# Fitting a helical minibinder to DifB

A tyrosine on a loop of the DifB protein lies against two helices of our 84-residue starting binder. Beside it, the target offers a hydrophobic patch, a tryptophan-bearing loop and a rim of charges. Every structure and binding effect here comes from computation rather than measurement.

Target: MPDATDKPGPKPKKPSRAAVAKWERVRAFALDLPGATEEFPWGESVAKIHKKVFVFLGVADGSYPLGVTVKLTDEVTHTHALTAPGAEPAGYGLGRSGWVRIPLEEKGAPSAELLCDWVEESYRTIAPKKRVAELDDTRSG

Starting binder, our first working design: MSRKEAVEELKKEVKKIAKELKDPKFEKKADKFISKLDKILDNAELDDDEFYAALEEAMKEFSKEVDPEDIIELIIFFRRLLRQ

Computed backbone of the complex, before any changes:
Amino acid sequence: MPDATDKPGPKPKKPSRAAVAKWERVRAFALDLPGATEEFPWGESVAKIHKKVFVFLGVADGSYPLGVTVKLTDEVTHTHALTAPGAEPAGYGLGRSGWVRIPLEEKGAPSAELLCDWVEESYRTIAPKKRVAELDDTRSG
Amino acid sequence: MSRKEAVEELKKEVKKIAKELKDPKFEKKADKFISKLDKILDNAELDDDEFYAALEEAMKEFSKEVDPEDIIELIIFFRRLLRQ
């Protein structure tokens, strides 16, 4: 029982400038994907494609721990993401569907580049084939 | 947010999802979830910790009965509700 020291901590501290900058790079990357839109259900940022969320971006204002959550159904990629410090399967059954929450304030948090790769993989899993083809075209084009 | 407001927002969100999905199986599960929320709200003997724990149990049960990817916005609201 973690009773002696395991009380709810204070509200999450304001994230470091470096963590916010990483988060901003990931958010910008997500929103640049073909057809991506941003919505703020209950004030938390999500990026969507055709009404489906492909990344939870959350908030960077310190009111909730800074992190991103992505759907990774490839076994190797999923296992890799879970090795990130503090990473865990997403709650409420989403983890069984491949969703992984990745904290950004932990020491050793993944690079912005790796996080963007995972966001793109999540997008490729969820987006219609036509949108994925558009993404491939912009890269060759 | 009061208990009544929390329950009414949860009900509103799940009803919105049900309307969008137009799936009778989801509607049946949503109605069951709503009924549980109302029972939790009506239980005057719960302190706040017990109230939110009961809501979380109902939410976990609901998420096992439906595709959790259909209820992402509900999950987001619930997570924020627990953070208060």

## 1. I75Y, I76V and R80N

On binder helix 4, I75 touches target Y92 and L94, I76 touches W42, E44 and F56, and R80 bonds with W42's backbone and E44. Are these replacements an upgrade? No, a large predicted downgrade. Y75 adds contacts, but V76 and N80 both let go of target W42, which may be the cost.

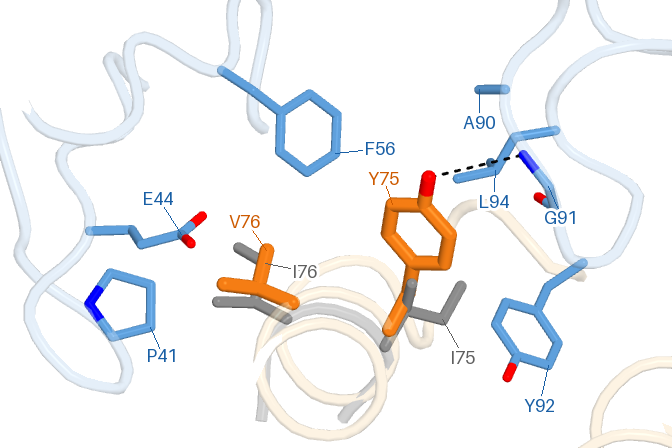
I76V and I75Y (old side chains gray, new orange) near target E44, F56, Y92 and L94 (blue). These views use one predicted model apiece and draw its polar contacts as dashes; the text goes by what most predictions agree on, which may be fewer bonds.

## 2. E9I, K60L and E69R

Binder E9 touches target W42, K60 touches Y92, and E69 bonds with K71 and W99. Can this variant out-bind the working design? No, it is predicted to fall far short. No reliable binding arrangement emerges, possibly because arginine repels target K71.

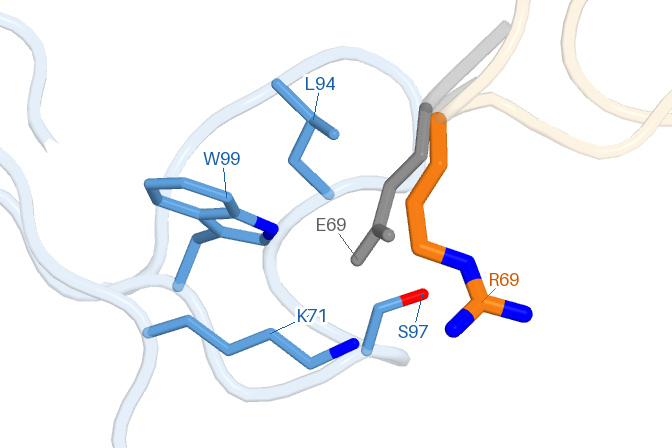
E69R beside target K71, S97 and W99.

## 3. D49K, I72L and R79E

Binder D49 has no lasting target contact, I72 rests on target V53, F56 and L94, and R79 pairs with E44 and touches Y64. What happens to binding? It is expected to stay put. L72 keeps the same hydrophobic partners, as suits a similar side chain, while E79 turns to target Y92.

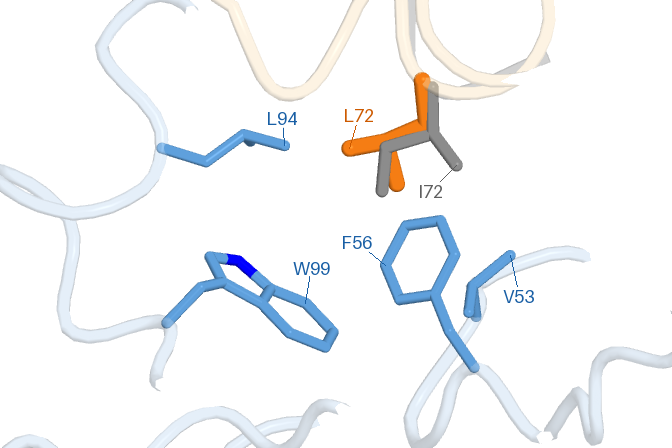
I72L among target V53, F56, L94 and W99.

## 4. E73Q and F77S

Binder E73 touches target P41, hydrogen-bonds with W42 and forms a salt bridge with K48, while F77 leans on W42. Is this variant a stronger or weaker binder? Much weaker, by prediction. Its placement is uncertain, but serine plausibly offers the tryptophan too little hydrophobic surface.

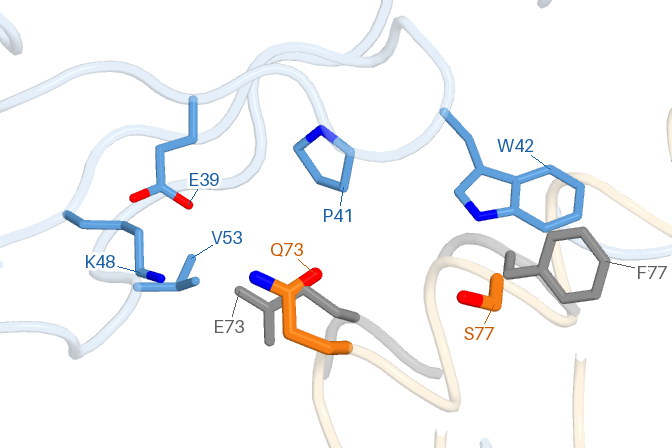
E73Q and F77S near target P41, W42 and K48.

## 5. E73K, I75T and I76G

Binder E73 pairs with target K48, while the isoleucines cover Y92, L94, W42 and F56. Suppose all three are replaced: what happens to binding? It is predicted to weaken sharply. The binder shifts, and K73 pairs with target E39 but sits near positive K48. T75 loses target L94 and G76 only grazes W42, suggesting too much packing is gone.

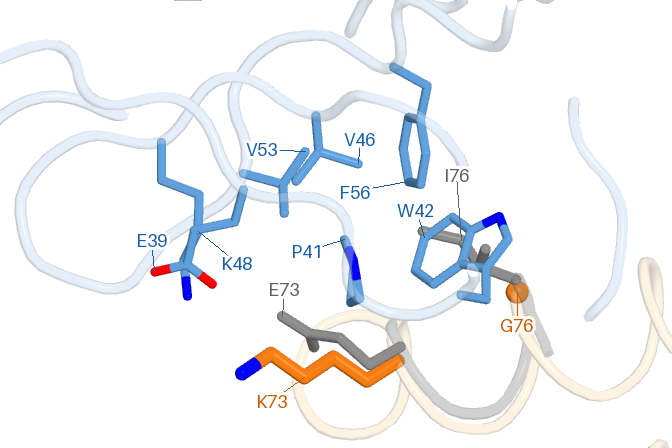
E73K and I76G near target E39, W42, K48 and F56.

## 6. F78Q and R79E

Binder F78 rests on target Y92, and R79 pairs with target E44. Is replacing both an upgrade? No, more of a predicted sidegrade. Q78 scarcely reaches the tyrosine, but E79 now lies against it and may compensate.

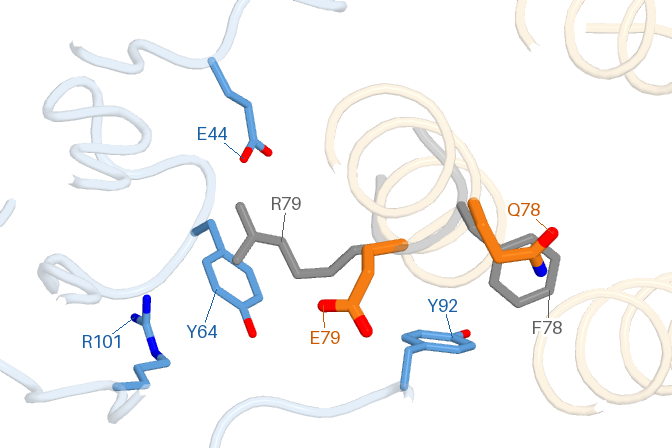
R79E and F78Q near target E44, Y64 and Y92.

## 7. S63A, F77L and R83A

Binder S63, F77 and R83 touch target Y92, W42 and Y64, respectively. Can this variant out-bind the working design? No, the prediction is a tie. Each smaller side chain keeps its partner, so the extra bulk seems dispensable.

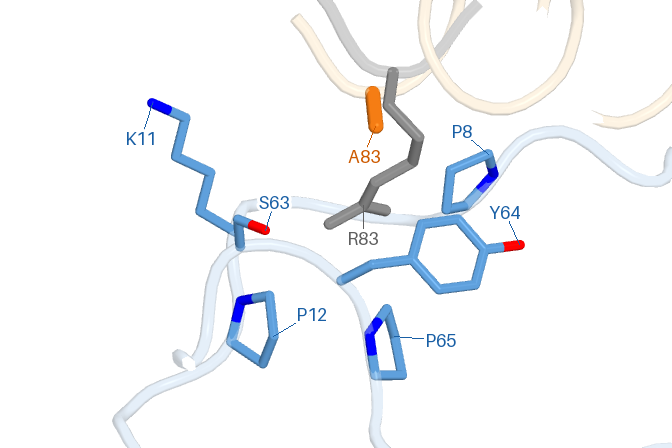
R83A near target Y64 and P65.

## 8. I75F, I76W and L82N

The binder's two isoleucines cover target Y92, L94, W42, E44 and F56, while L82 just brushes Y92. What happens to binding here? It is expected to drop steeply. Both rings keep those partners, and W76 hydrogen-bonds to target E44. However, the binder shifts and its P68 leaves target G93 and L94, hinting at crowding.

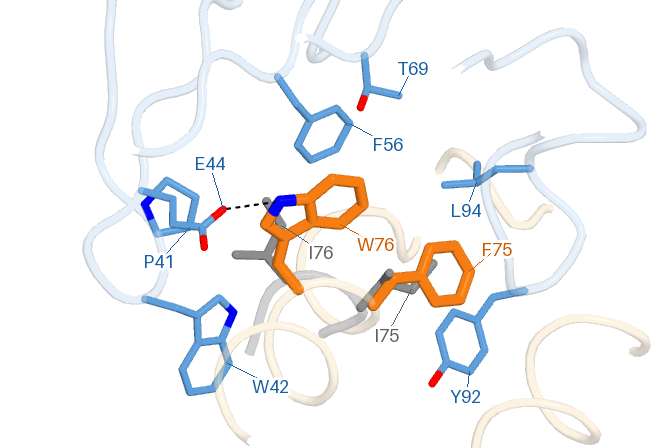
I76W and I75F near target W42, E44, F56, Y92 and L94.

## 9. E69K and F78Y

Binder E69 bonds with target K71 and W99, and F78 touches target Y92. Is this variant stronger or weaker than the working design? It is modelled as far weaker, with no dependable binding position. As in step 2, a positive charge facing target K71 is a likely suspect, though neither step isolates it.

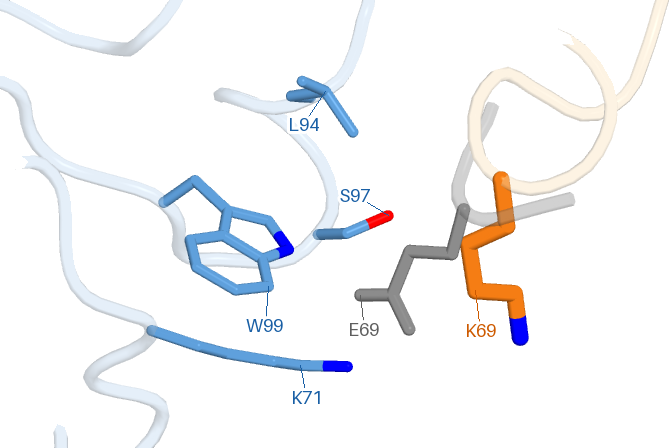
E69K beside target K71, S97 and W99.

## 10. E56D, E69D and F77L

Binder E56 hydrogen-bonds to target Y92, E69 bonds with K71 and W99, and F77 touches W42. Suppose all three shrink: how does binding respond? It is predicted to improve, and this becomes the working design.

D56 now nestles against target Y92 as well as bonding to it. D69 keeps its partners and adds a hydrogen bond to target S97, while L77 holds on to W42. The salt bridge to target E44 passes from binder R80 to R83. Shorter acids may fit more snugly, though the credit cannot be divided.

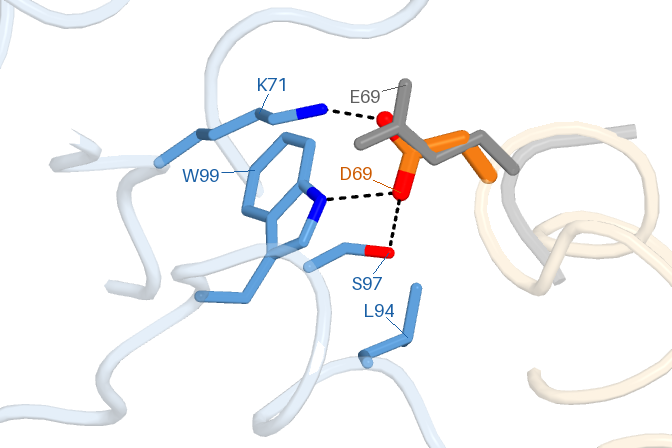
E69D beside target K71, S97 and W99.

## 11. L77W and R79W

In the new working design, L77 touches target W42 and R79 hydrogen-bonds to target Y64. Are two tryptophans an upgrade? No, a large computed downgrade. W77 still meets the target's W42, and W79 reaches its F56, Y92 and L94, so the contacts leave the loss unexplained.

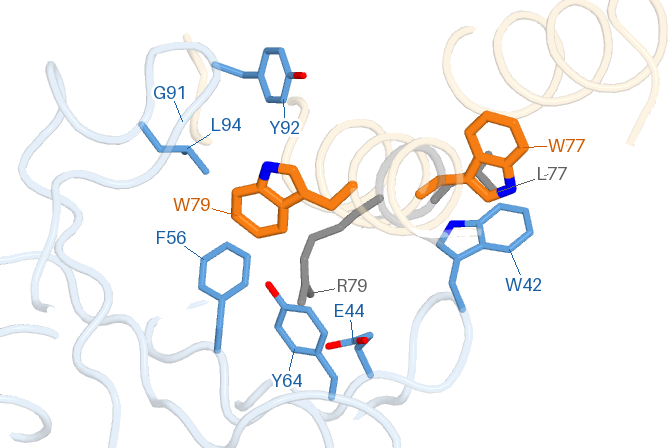
R79W and L77W near target W42, F56, Y64 and Y92.

## 12. D56A, E73V and L82F

Binder D56 bonds to target Y92, E73 engages P41, W42 and K48, and L82 skims D6 and Y92. Can this variant out-bind the working design? No, it is expected to fall well short. A56 loses its hydrogen bond, V73 keeps only target P41, and F82 finds no steady partner. Polar bonds seem to be given up without new packing in return.

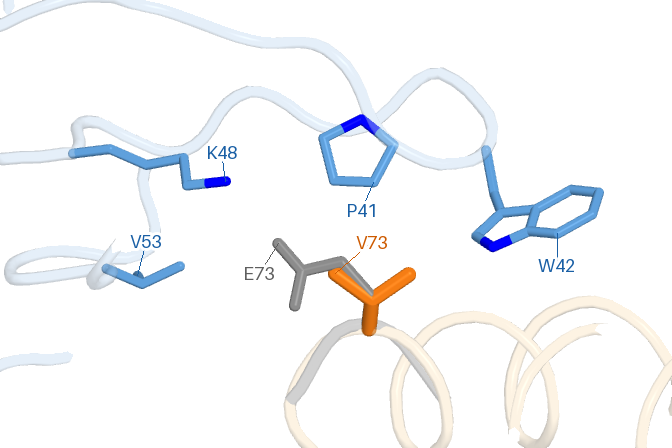
E73V near target P41, W42 and K48.

## 13. E13F, A53V and F78S

Binder E13 grazes target W42, A53 has no steady contact, and F78 rests on target Y92. What happens to binding? Predicted binding goes far down. F13 settles against the tryptophan, but S78 hardly reaches the tyrosine. Unlike in step 6, there is no binder E79 to fill in, which may matter.

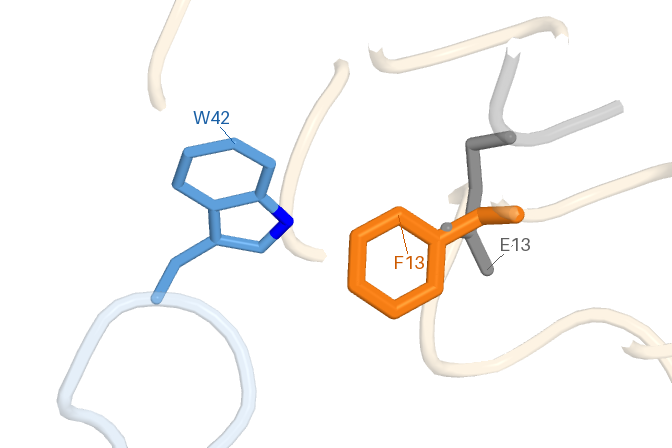
E13F beside target W42.

## 14. I76F, R79E and R83A

Binder I76 touches target P41, W42, E44 and F56. R79 and R83 both meet target Y64, and R83 also pairs with E44. Is this variant stronger or weaker? Neither, it is predicted to be about on par. F76 trades target P41 and E44 for T69 and L94, and binder R80 takes over the salt bridge, so gains and losses may cancel.

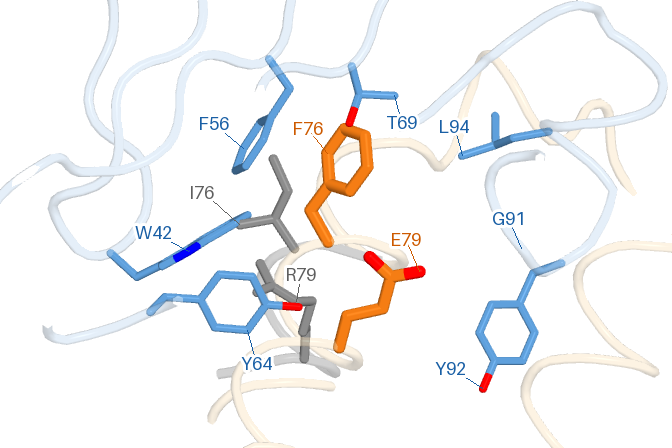
I76F and R79E near target W42, F56, Y64, T69 and L94.

## 15. I76Y, L77F and R83A

Binder I76 sits between target W42 and F56, L77 touches W42, and R83 meets E44 and Y64. Suppose these replacements go in: what becomes of binding? It is expected to weaken. Y76 hydrogen-bonds to target E44 and the G58 backbone but leaves W42. F77 and A83 were tolerated earlier, so suspicion falls on the tyrosine, without proof.

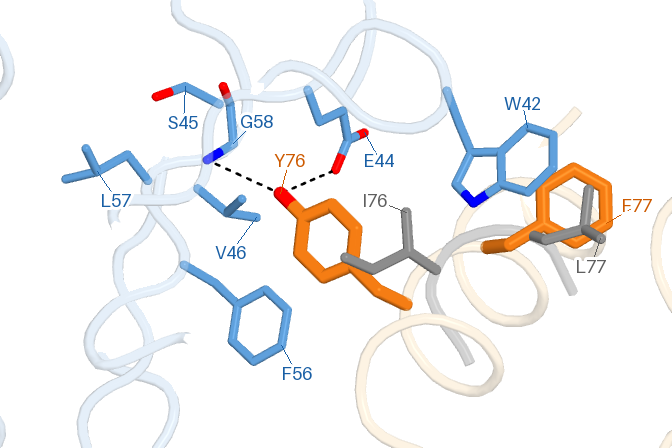
I76Y and L77F near target W42, E44, F56 and G58.

## 16. E73F and R79E

Binder E73 engages target P41, W42 and K48 but lies near negative E39, while R79 bonds to target Y64. Is this pair an upgrade? Yes, a predicted upgrade, and it becomes the working design.

F73 lies against target P41 and V46, E79 touches Y92, and binder R80 regains its salt bridge to E44. Phenylalanine removes a charge repulsion and, unlike valine, reaches target V46, which may repay the lost bonds. R79E previously appeared only in ties, which points toward F73, although neither is tested alone.

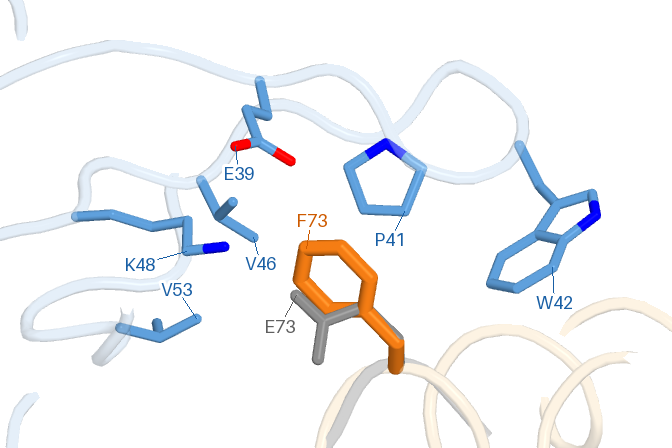
E73F near target E39, P41, V46 and K48.

## What DifB wants from a binder

The best design overall carries E56D, E69D, E73F, F77L and R79E, and is predicted to bind better than the start.

Final sequence: MSRKEAVEELKKEVKKIAKELKDPKFEKKADKFISKLDKILDNAELDDDEFYAALDEAMKEFSKEVDPDDIIFLIILFERLLRQ

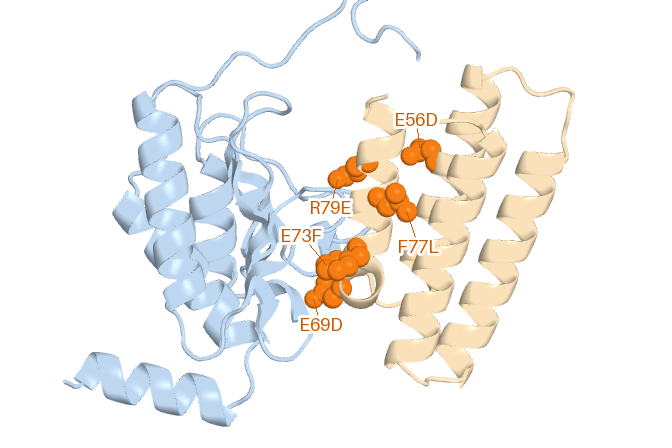
The final complex, with the target pale blue, the binder pale orange and side chains changed from the start as orange spheres.

The predictions favor a hydrophobic face on binder helix 4, with isoleucine or leucine at 72 and isoleucines at 75 and 76 covering target V53, F56 and L94. Binder F73 extends that face to target P41 and V46, and L77 covers W42. They also favor an acid at binder 69 facing target K71, binder R80 reaching target W42 and E44, and a cradle for target Y92 that includes binder D56, M59, F78 and E79.

They disfavor variants with a positive charge at binder 69, very small side chains at 76 or 77, or paired large rings at 75 and 76 or at 77 and 79. Because the replacements came in groups, each single-position lesson remains an inference.